Nanobody mutations against a molybdopterin synthase sulfur carrier subunit

Target, the molybdopterin synthase sulfur carrier subunit of a Phycisphaerae bacterium: MAGDNITCTVLLFAKAAEVFGKRETQLTLPVQSTGNDLFGLLSEQVPEFAQLKCTCAIAVNKTLCSFETPIEDKAVVAILPPVSGG

Starting nanobody: QVQLVESGGGLVQAGGSLRLSCAASGFLSSRSWTHWYRQAPGKEREWVAAIKSSGDEGHYADSVKGRFTISRDNAKNTVYLQMNSLKPEDTAVYYCNVDEIYEDGSYDEYWGQGTQVTVSA

Predicted complex (target, then binder):
């Protein structure tokens, strides 16, 4: 059974955790899915989450990535709101 | 290295109050956020409240708004969670969390060991 899907762990920091109500969740996504797709799935679960995309960065395995970067299987994806401000 | 120690948990009757403390040892940047999470037996850990180290505004889950107040005392490097009008559904282990997020996308996570809050009917 060739994998048509990947599984990743999503860590939600600060405002992202507040909006989602959790610090961590697991997602299953099709192979070649990106941060855009991941964010879309989170927004389907919690519609208010969609509003965060313009202010959050994502990091895959603790490295900043664009939302267009494909996510590898078993990656840890962090949703990182702005570190400054308030 | 930052260490977090929660205290102030206990047994209280419904309608009662408790104040939890989260004392940090070590340096936390002014940009850090302190969060309270709670976990009841057999349930997922849920977000409760947050406050930024440099701000005074608390943020709260809907289930606790109006009953809980988060505050901080920077001189003591301590964050407080004042819990009023407690309900049996507030029974959980309460965890203090601080995350340090860096510009390169790396991060450090700090968690306390938790403090038990039990609210009897």
């Amino acid at each position: 059974m060739a994998g048509d899907n990947i599984t990743c762990t999503v860590l939600l920091f600060a405002k992202a955790a507040e909006v989602f109500g959790k610090r961590e969740t697991q997602l299953t996504l099709p192979v070649q899915s990106t941060g855009n797709d991941l964010f879309g799935l989170l927004s389907e679960q919690v519609p208010e989450f969609a509003q965060l995309k313009c202010t959050c960065a994502i990091a895959v395995n603790k490295t900043l990535c664009s939302f267009e970067t494909p996510i590898e299987d078993k990656a840890v994806v962090a949703i990182l709101p702005p570190v400054s401000g308030g | 290295q930052v260490q977090l120690v929660e205290s102030g948990g206990g047994l209280v009757q419904a309608g009662g109050s408790l104040r939890l403390s989260c004392a940090a040892s070590g340096f936390l940047s002014s940009r850090s956020w302190t969060h309270w999470y709670r976990q009841a037996p057999g349930k997922e850990r849920e977000w409760v409240a947050a406050i930024k180290s440099s701000g005074d505004e608390g943020h709260y889950a809907d289930s606790v708004k109006g009953r809980f107040t988060i505050s901080r005392d920077n001189a003591k490097n301590t964050v407080y969670l004042q819990m009023n009008s407690l309900k049996p559904e507030d029974t959980a282990v309460y965890y203090c969390n601080v995350d340090e997020i860096y510009e390169d996308g790396s991060y450090d996570e700090y968690w306390g060991q938790g403090t038990q809050v039990t609210v009897s009917a």

The target's site combines a nonpolar patch (L11, F13, A14, A78, L80, V83) with charged residues, including E18, R23 and K62. The starting nanobody covers the patch mainly with CDR3 and lays framework residues against the region from target E18 to R23. Numbering is sequential along each chain, with no antibody scheme. All structures and binding effects here are computational predictions, not measurements. Mutations are always in the nanobody, and each variant is made from, and compared with, the best design so far.

Problem. How does I101R/S106I, both in CDR3, compare with the start?

Solution. It scores far below the start, and no reliable complex is predicted. I101 rests on target F13, L80 and V83, while S106 only grazes target K62. A charged arginine plausibly suits that nonpolar surface poorly, though S106I may contribute.

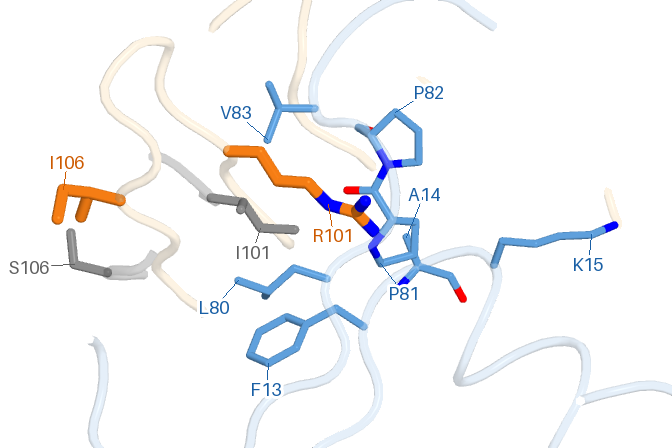
I101R/S106I laid onto the earlier pose near target F13, L80 and V83, with old side chains gray, new ones orange and target residues blue. These views use one predicted model apiece and draw its polar contacts as dashes; a bond that most other predictions lack is treated as absent in the text.

Problem. What does H35S/D104Y, in CDR1 and CDR3, do?

Solution. Computed binding goes up, making this the best design so far. S35 gives up the histidine's contact with target A14. D104 only brushes target K62, T63 and L64, whereas Y104 forms a backbone-to-backbone hydrogen bond with L64. That bond may steady the loop, but neither mutation is tested alone.

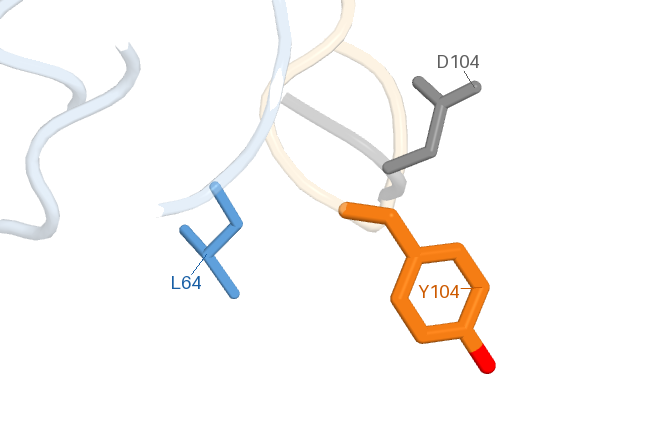
D104Y beside target L64.

Problem. With H35S/D104Y carried forward, how does N97L/Y107M in CDR3 fare?

Solution. It underperforms badly in silico, and its placement is uncertain. N97 makes only marginal contact with target R23. Y107 lies against target L11, F13, K62 and A78 and hydrogen-bonds to K62 through a backbone contact. Flexible methionine may be a poor substitute for that broad ring, and leucine offers R23 no polar partner.

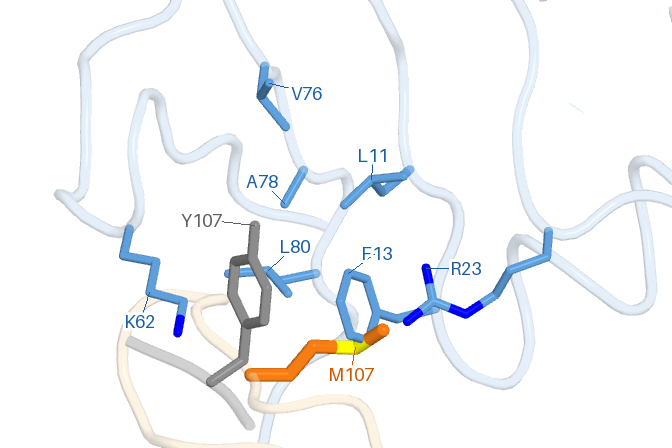
Y107M laid onto the earlier pose among target L11, F13, K62 and A78.

Problem. What follows from W33L/Y107D, in CDR1 and CDR3?

Solution. The variant comes out far behind in the prediction, without a dependable pose. Leucine replaces the large ring that meets target A14, and aspartate brings a charge to the largely nonpolar surface under Y107. Even with target K62 nearby, a short acid probably cannot replace the tyrosine's packing.

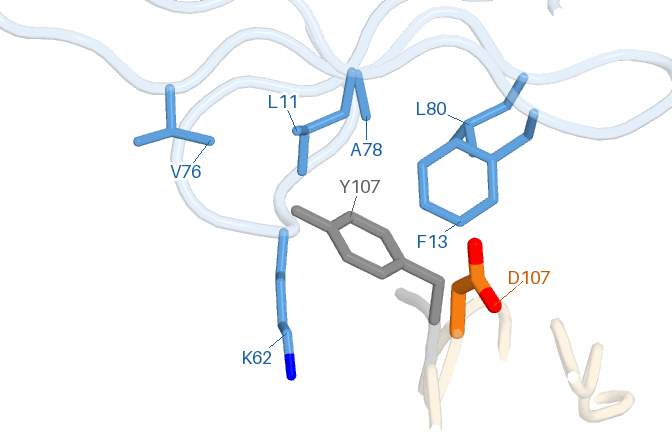
Y107D laid onto the earlier pose near target L11, F13 and K62.

Problem. How does W33Y/G105I, in CDR1 and CDR3, compare?

Solution. Computed binding drops sharply. Y33 keeps target A14, adds V83 and hydrogen-bonds to E18, but I105 loses the glycine's light contacts around target K62 to L64. Nanobody Y37, D99 and I101 gain interactions, while framework E44 and W47 lose their hold on target K22 and G21. A branched residue may distort a turn that needs glycine, though the contacts do not settle the cause.

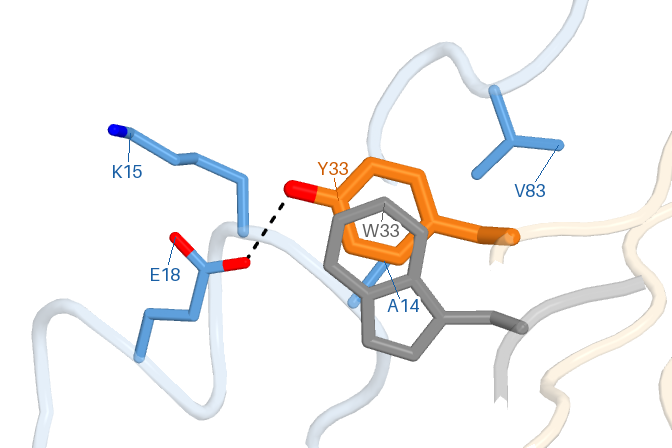
W33Y with target A14, E18 and V83.

Problem. What is the effect of R31Y/Y104I, in CDR1 and CDR3?

Solution. It scores well below the best design so far. Position 31 only skims target V83 with either residue. I104 loses the backbone bond to target L64, and nanobody Y107 loses its bond to K62. Isoleucine, which branches close to the backbone, may unsettle this stretch of CDR3.

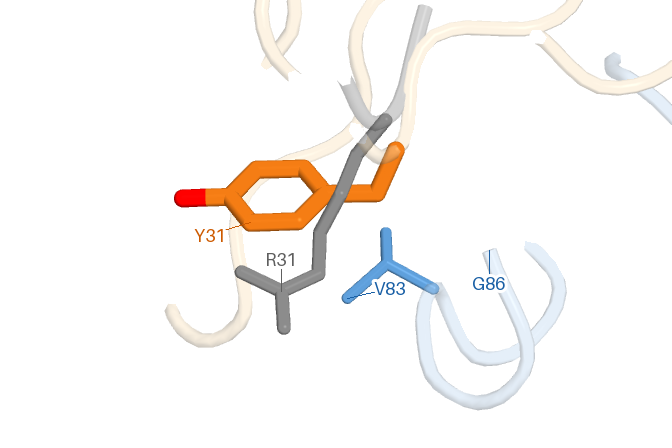
R31Y near target V83 and G86.

Problem. How does D99Y/Y107A, both in CDR3, perform?

Solution. It underperforms by a wide margin in silico, yielding no trustworthy pose. D99 touches target F13 and forms a salt bridge with R23, which tyrosine cannot make. Alanine removes the ring that covers target L11, F13 and A78. Either loss could account for the result.

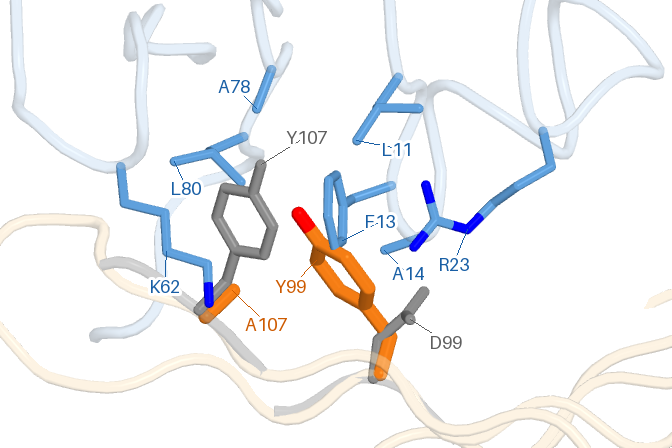
D99Y/Y107A laid onto the earlier pose near target L11, F13, R23 and K62.

Problem. What happens with W33I/K52D, in CDR1 and CDR2?

Solution. The prediction puts it far behind. The pose shifts, with I33 meeting target F13 and P81 instead of A14, and position 52 moving from the fringe of target G85 and G86 to that of P81. Nanobody Y37 and H59 gain contacts, but E44 and W47 let go of target K22 and G21. The smaller residue at 33 may let the nanobody slide into a poorer fit.

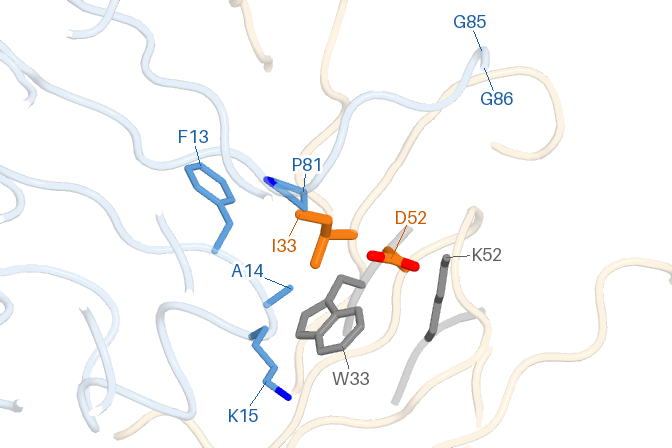
W33I/K52D with target F13, A14, P81, G85 and G86.

Problem. Where does W33F/I101V, in CDR1 and CDR3, stand?

Solution. Computed binding falls steeply, and the nanobody cannot be placed with confidence. Both mutations retain nonpolar character but reduce size, one over target A14 and the other over F13, L80 and V83. Shrinking both together may leave this patch underfilled.

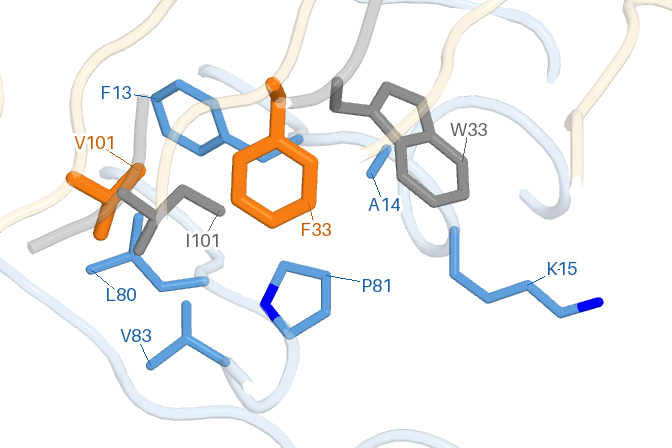
W33F/I101V near target F13, A14, L80 and V83.

Problem. How does W33V/I101V fare at the same positions?

Solution. This variant also scores far below the best design so far, with no reliable pose. Valine offers still less surface to target A14 than phenylalanine does. That fits underfilling, although the shared I101V prevents a verdict on position 33 alone.

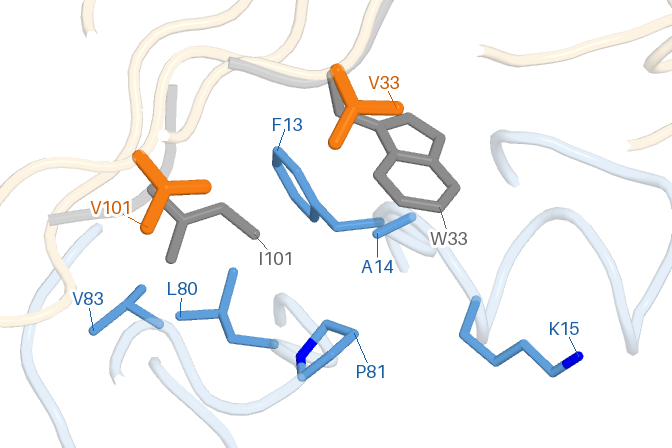
W33V/I101V laid onto the earlier pose near target F13, A14 and L80.

Problem. What does W33Y/I101F do?

Solution. It outperforms the best design so far in silico and takes its place. Where tryptophan meets target A14, Y33 also reaches V83 and E18, hydrogen-bonding to the latter. F101 keeps the isoleucine's contacts with target F13, L80 and V83 and adds A14 and P81. Nanobody D108 gains a salt bridge with target K62. The rings appear to fill the patch while the hydroxyl serves its charged edge. Since W33Y also appears in a much poorer variant, with G105I, the accompanying mutation matters.

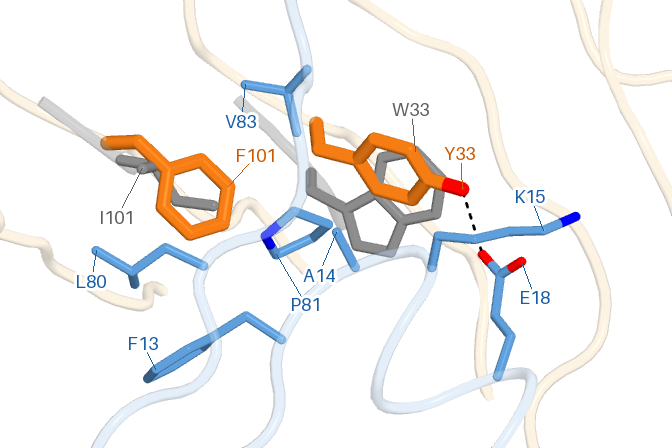
W33Y/I101F with target F13, A14, E18, L80, P81 and V83.

Problem. With W33Y/I101F also carried forward, how does G105P/D108S in CDR3 compare?

Solution. It comes out far behind in the prediction. P105 presses against target K62 and L64, but S108 loses the K62 salt bridge. Nanobody Y104 trades its L64 bond for contacts with target L80 and P81, and Y107 loses both L11 and its K62 bond. Rigid proline probably reshapes the loop, consistent with a preference for glycine here.

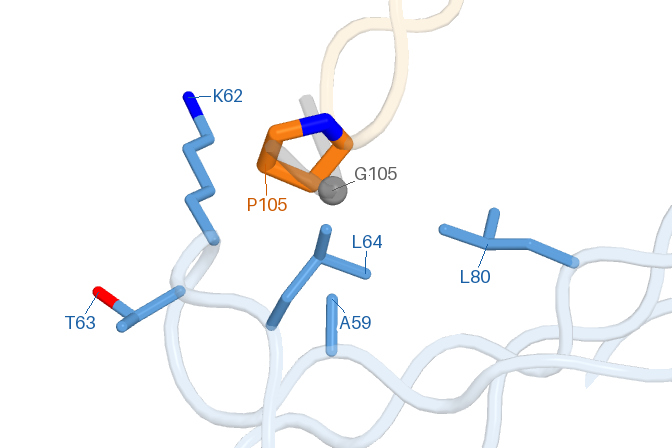
G105P near target K62, T63 and L64.

Problem. What is the result of S32R/S106T, in CDR1 and CDR3?

Solution. Computed binding goes down. Position 32 has no lasting target contact before or after, and T106 grazes target K62 much as serine does. Nanobody Y104 loses its backbone bond to target L64, hinting at an indirect effect on the loop, but the contacts explain little else.

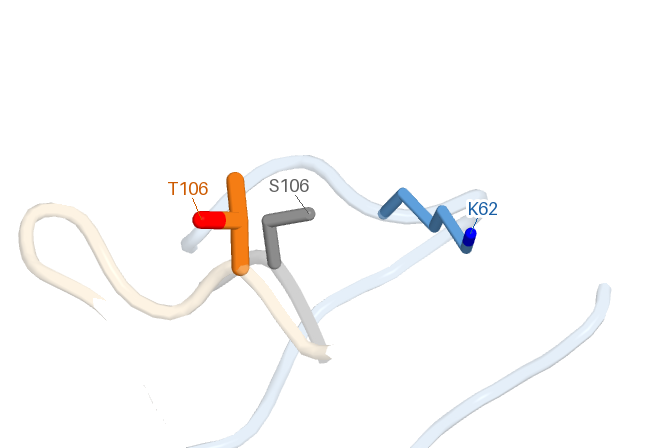
S106T beside target K62.

Problem. How does Y33F/S106G, in CDR1 and CDR3, perform?

Solution. It scores below the best design so far. Lacking the hydroxyl, F33 cannot hydrogen-bond to target E18 and retains only A14. G106 stays at the edge of target K62, while nanobody F101 loses V83 and D108 its salt bridge. The hydroxyl may help position the rings, although added flexibility at 106 could also matter.

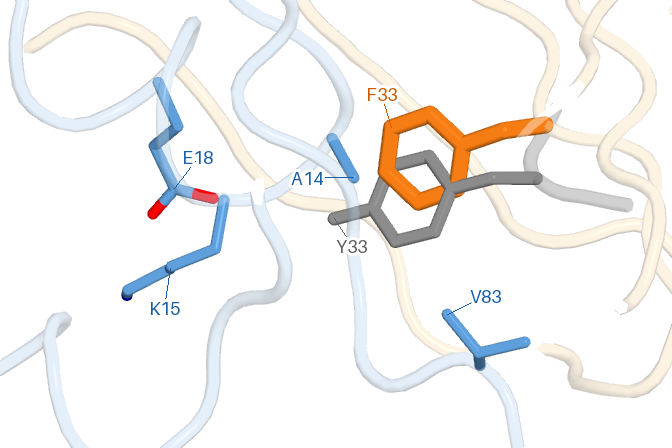
Y33F with target A14, E18 and V83.

Problem. What comes of S30N/N97D, in CDR1 and CDR3?

Solution. The variant underperforms in silico. Position 30 makes no steady target contact either way, and D97 turns the asparagine's hydrogen bond with target R23 into a salt bridge. The contacts do not explain the decline. One possibility is charge crowding, since nanobody D99 and E109 already pair with R23.

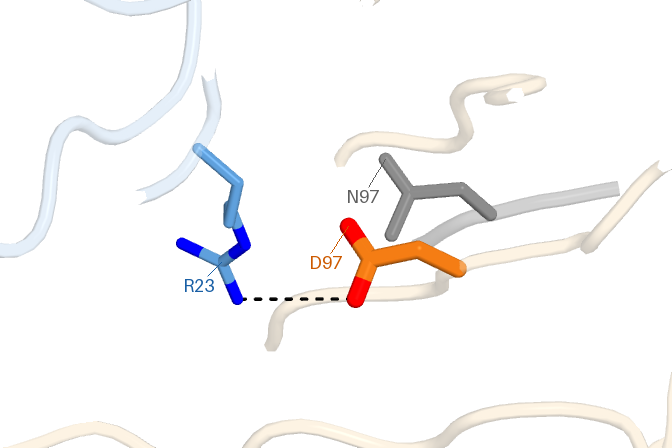
N97D beside target R23.

Problem. How does Y33Q/D99E, in CDR1 and CDR3, compare?

Solution. It scores far lower, and no dependable complex emerges. Glutamine can hydrogen-bond but lacks the ring that covers target A14 and V83. Glutamate keeps the charge of D99, yet its extra length may prevent it from engaging both target R23 and the A14 backbone as aspartate does.

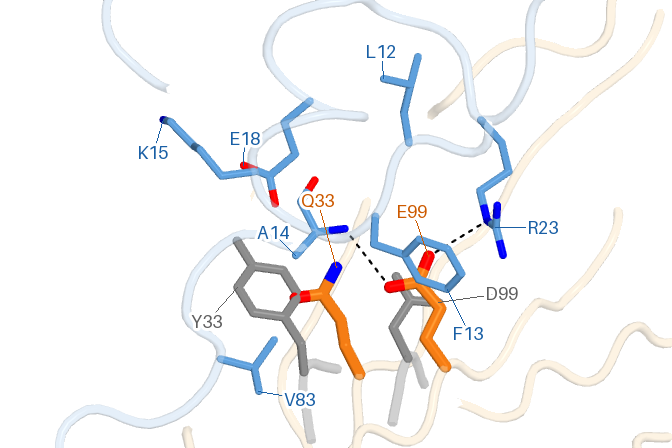
Y33Q/D99E near target F13, A14, E18 and R23.

Problem. What does F101V/Y104D, both in CDR3, do?

Solution. Computed binding is about unchanged, and the variant is not carried forward. V101 keeps target F13 and L80 but loses A14, P81 and V83. D104 lacks the backbone bond to target L64, and nanobody D108 loses its salt bridge. The contacts do not explain why these losses cost so little. Valine is tolerated here alongside Y33, so its earlier poor showings probably depend on the residue at 33.

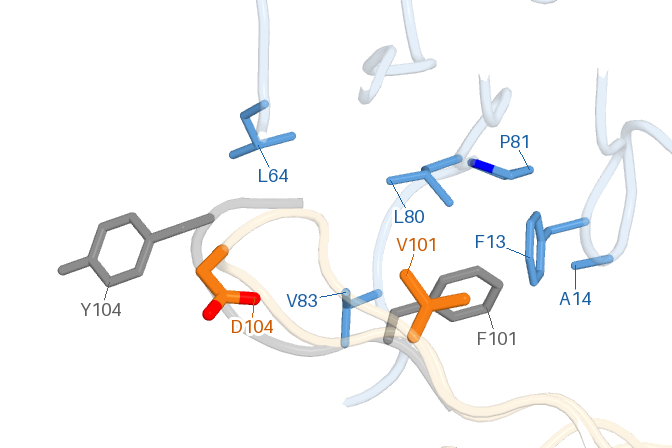
F101V/Y104D with target F13, L64, L80, P81 and V83.

The best design overall carries W33Y/H35S/I101F/D104Y. It comes out far ahead of the start in the prediction, with a confidently modelled interface.

Final nanobody: QVQLVESGGGLVQAGGSLRLSCAASGFLSSRSYTSWYRQAPGKEREWVAAIKSSGDEGHYADSVKGRFTISRDNAKNTVYLQMNSLKPEDTAVYYCNVDEFYEYGSYDEYWGQGTQVTVSA

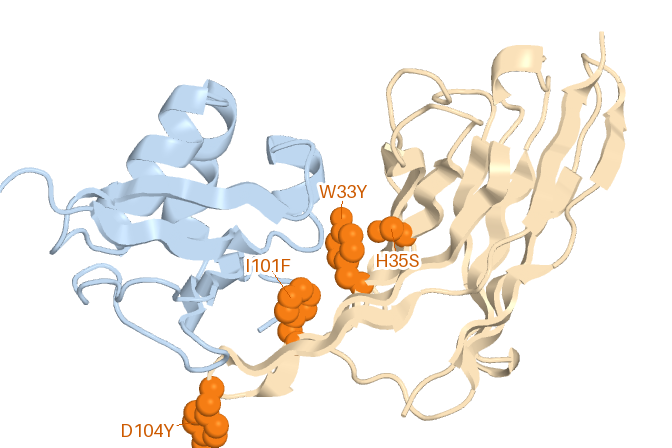
The final complex, with the target pale blue, the nanobody pale orange and the side chains that differ from the start as orange spheres.

The predictions favor a nanobody that covers the target's nonpolar patch and supplies polar partners around it. At nanobody position 33 they favor tyrosine, with its ring on target A14 and V83 and its hydroxyl on E18, which framework W47 and CDR2 H59 also engage. Position 101 suits a nonpolar residue against target F13 and L80: phenylalanine covers the most, though valine can serve alongside Y33. Y107 spans target L11, F13, K62 and A78, and every variant replacing it scores far lower.

Around target R23, the predictions favor a short acid at nanobody position 99 and neutral asparagine at 97, supported by Y37, E109 and W111. The bond from nanobody Y104 to target L64 and the salt bridge from D108 to K62 belong to the best design but appear dispensable.

Changes to avoid include arginine at 101, nonaromatic residues at 33 or 107, an extra acid at 97, and branched or rigid replacements for G105, even when they create new contacts. Because every variant carries paired mutations, these preferences are inferences from combinations.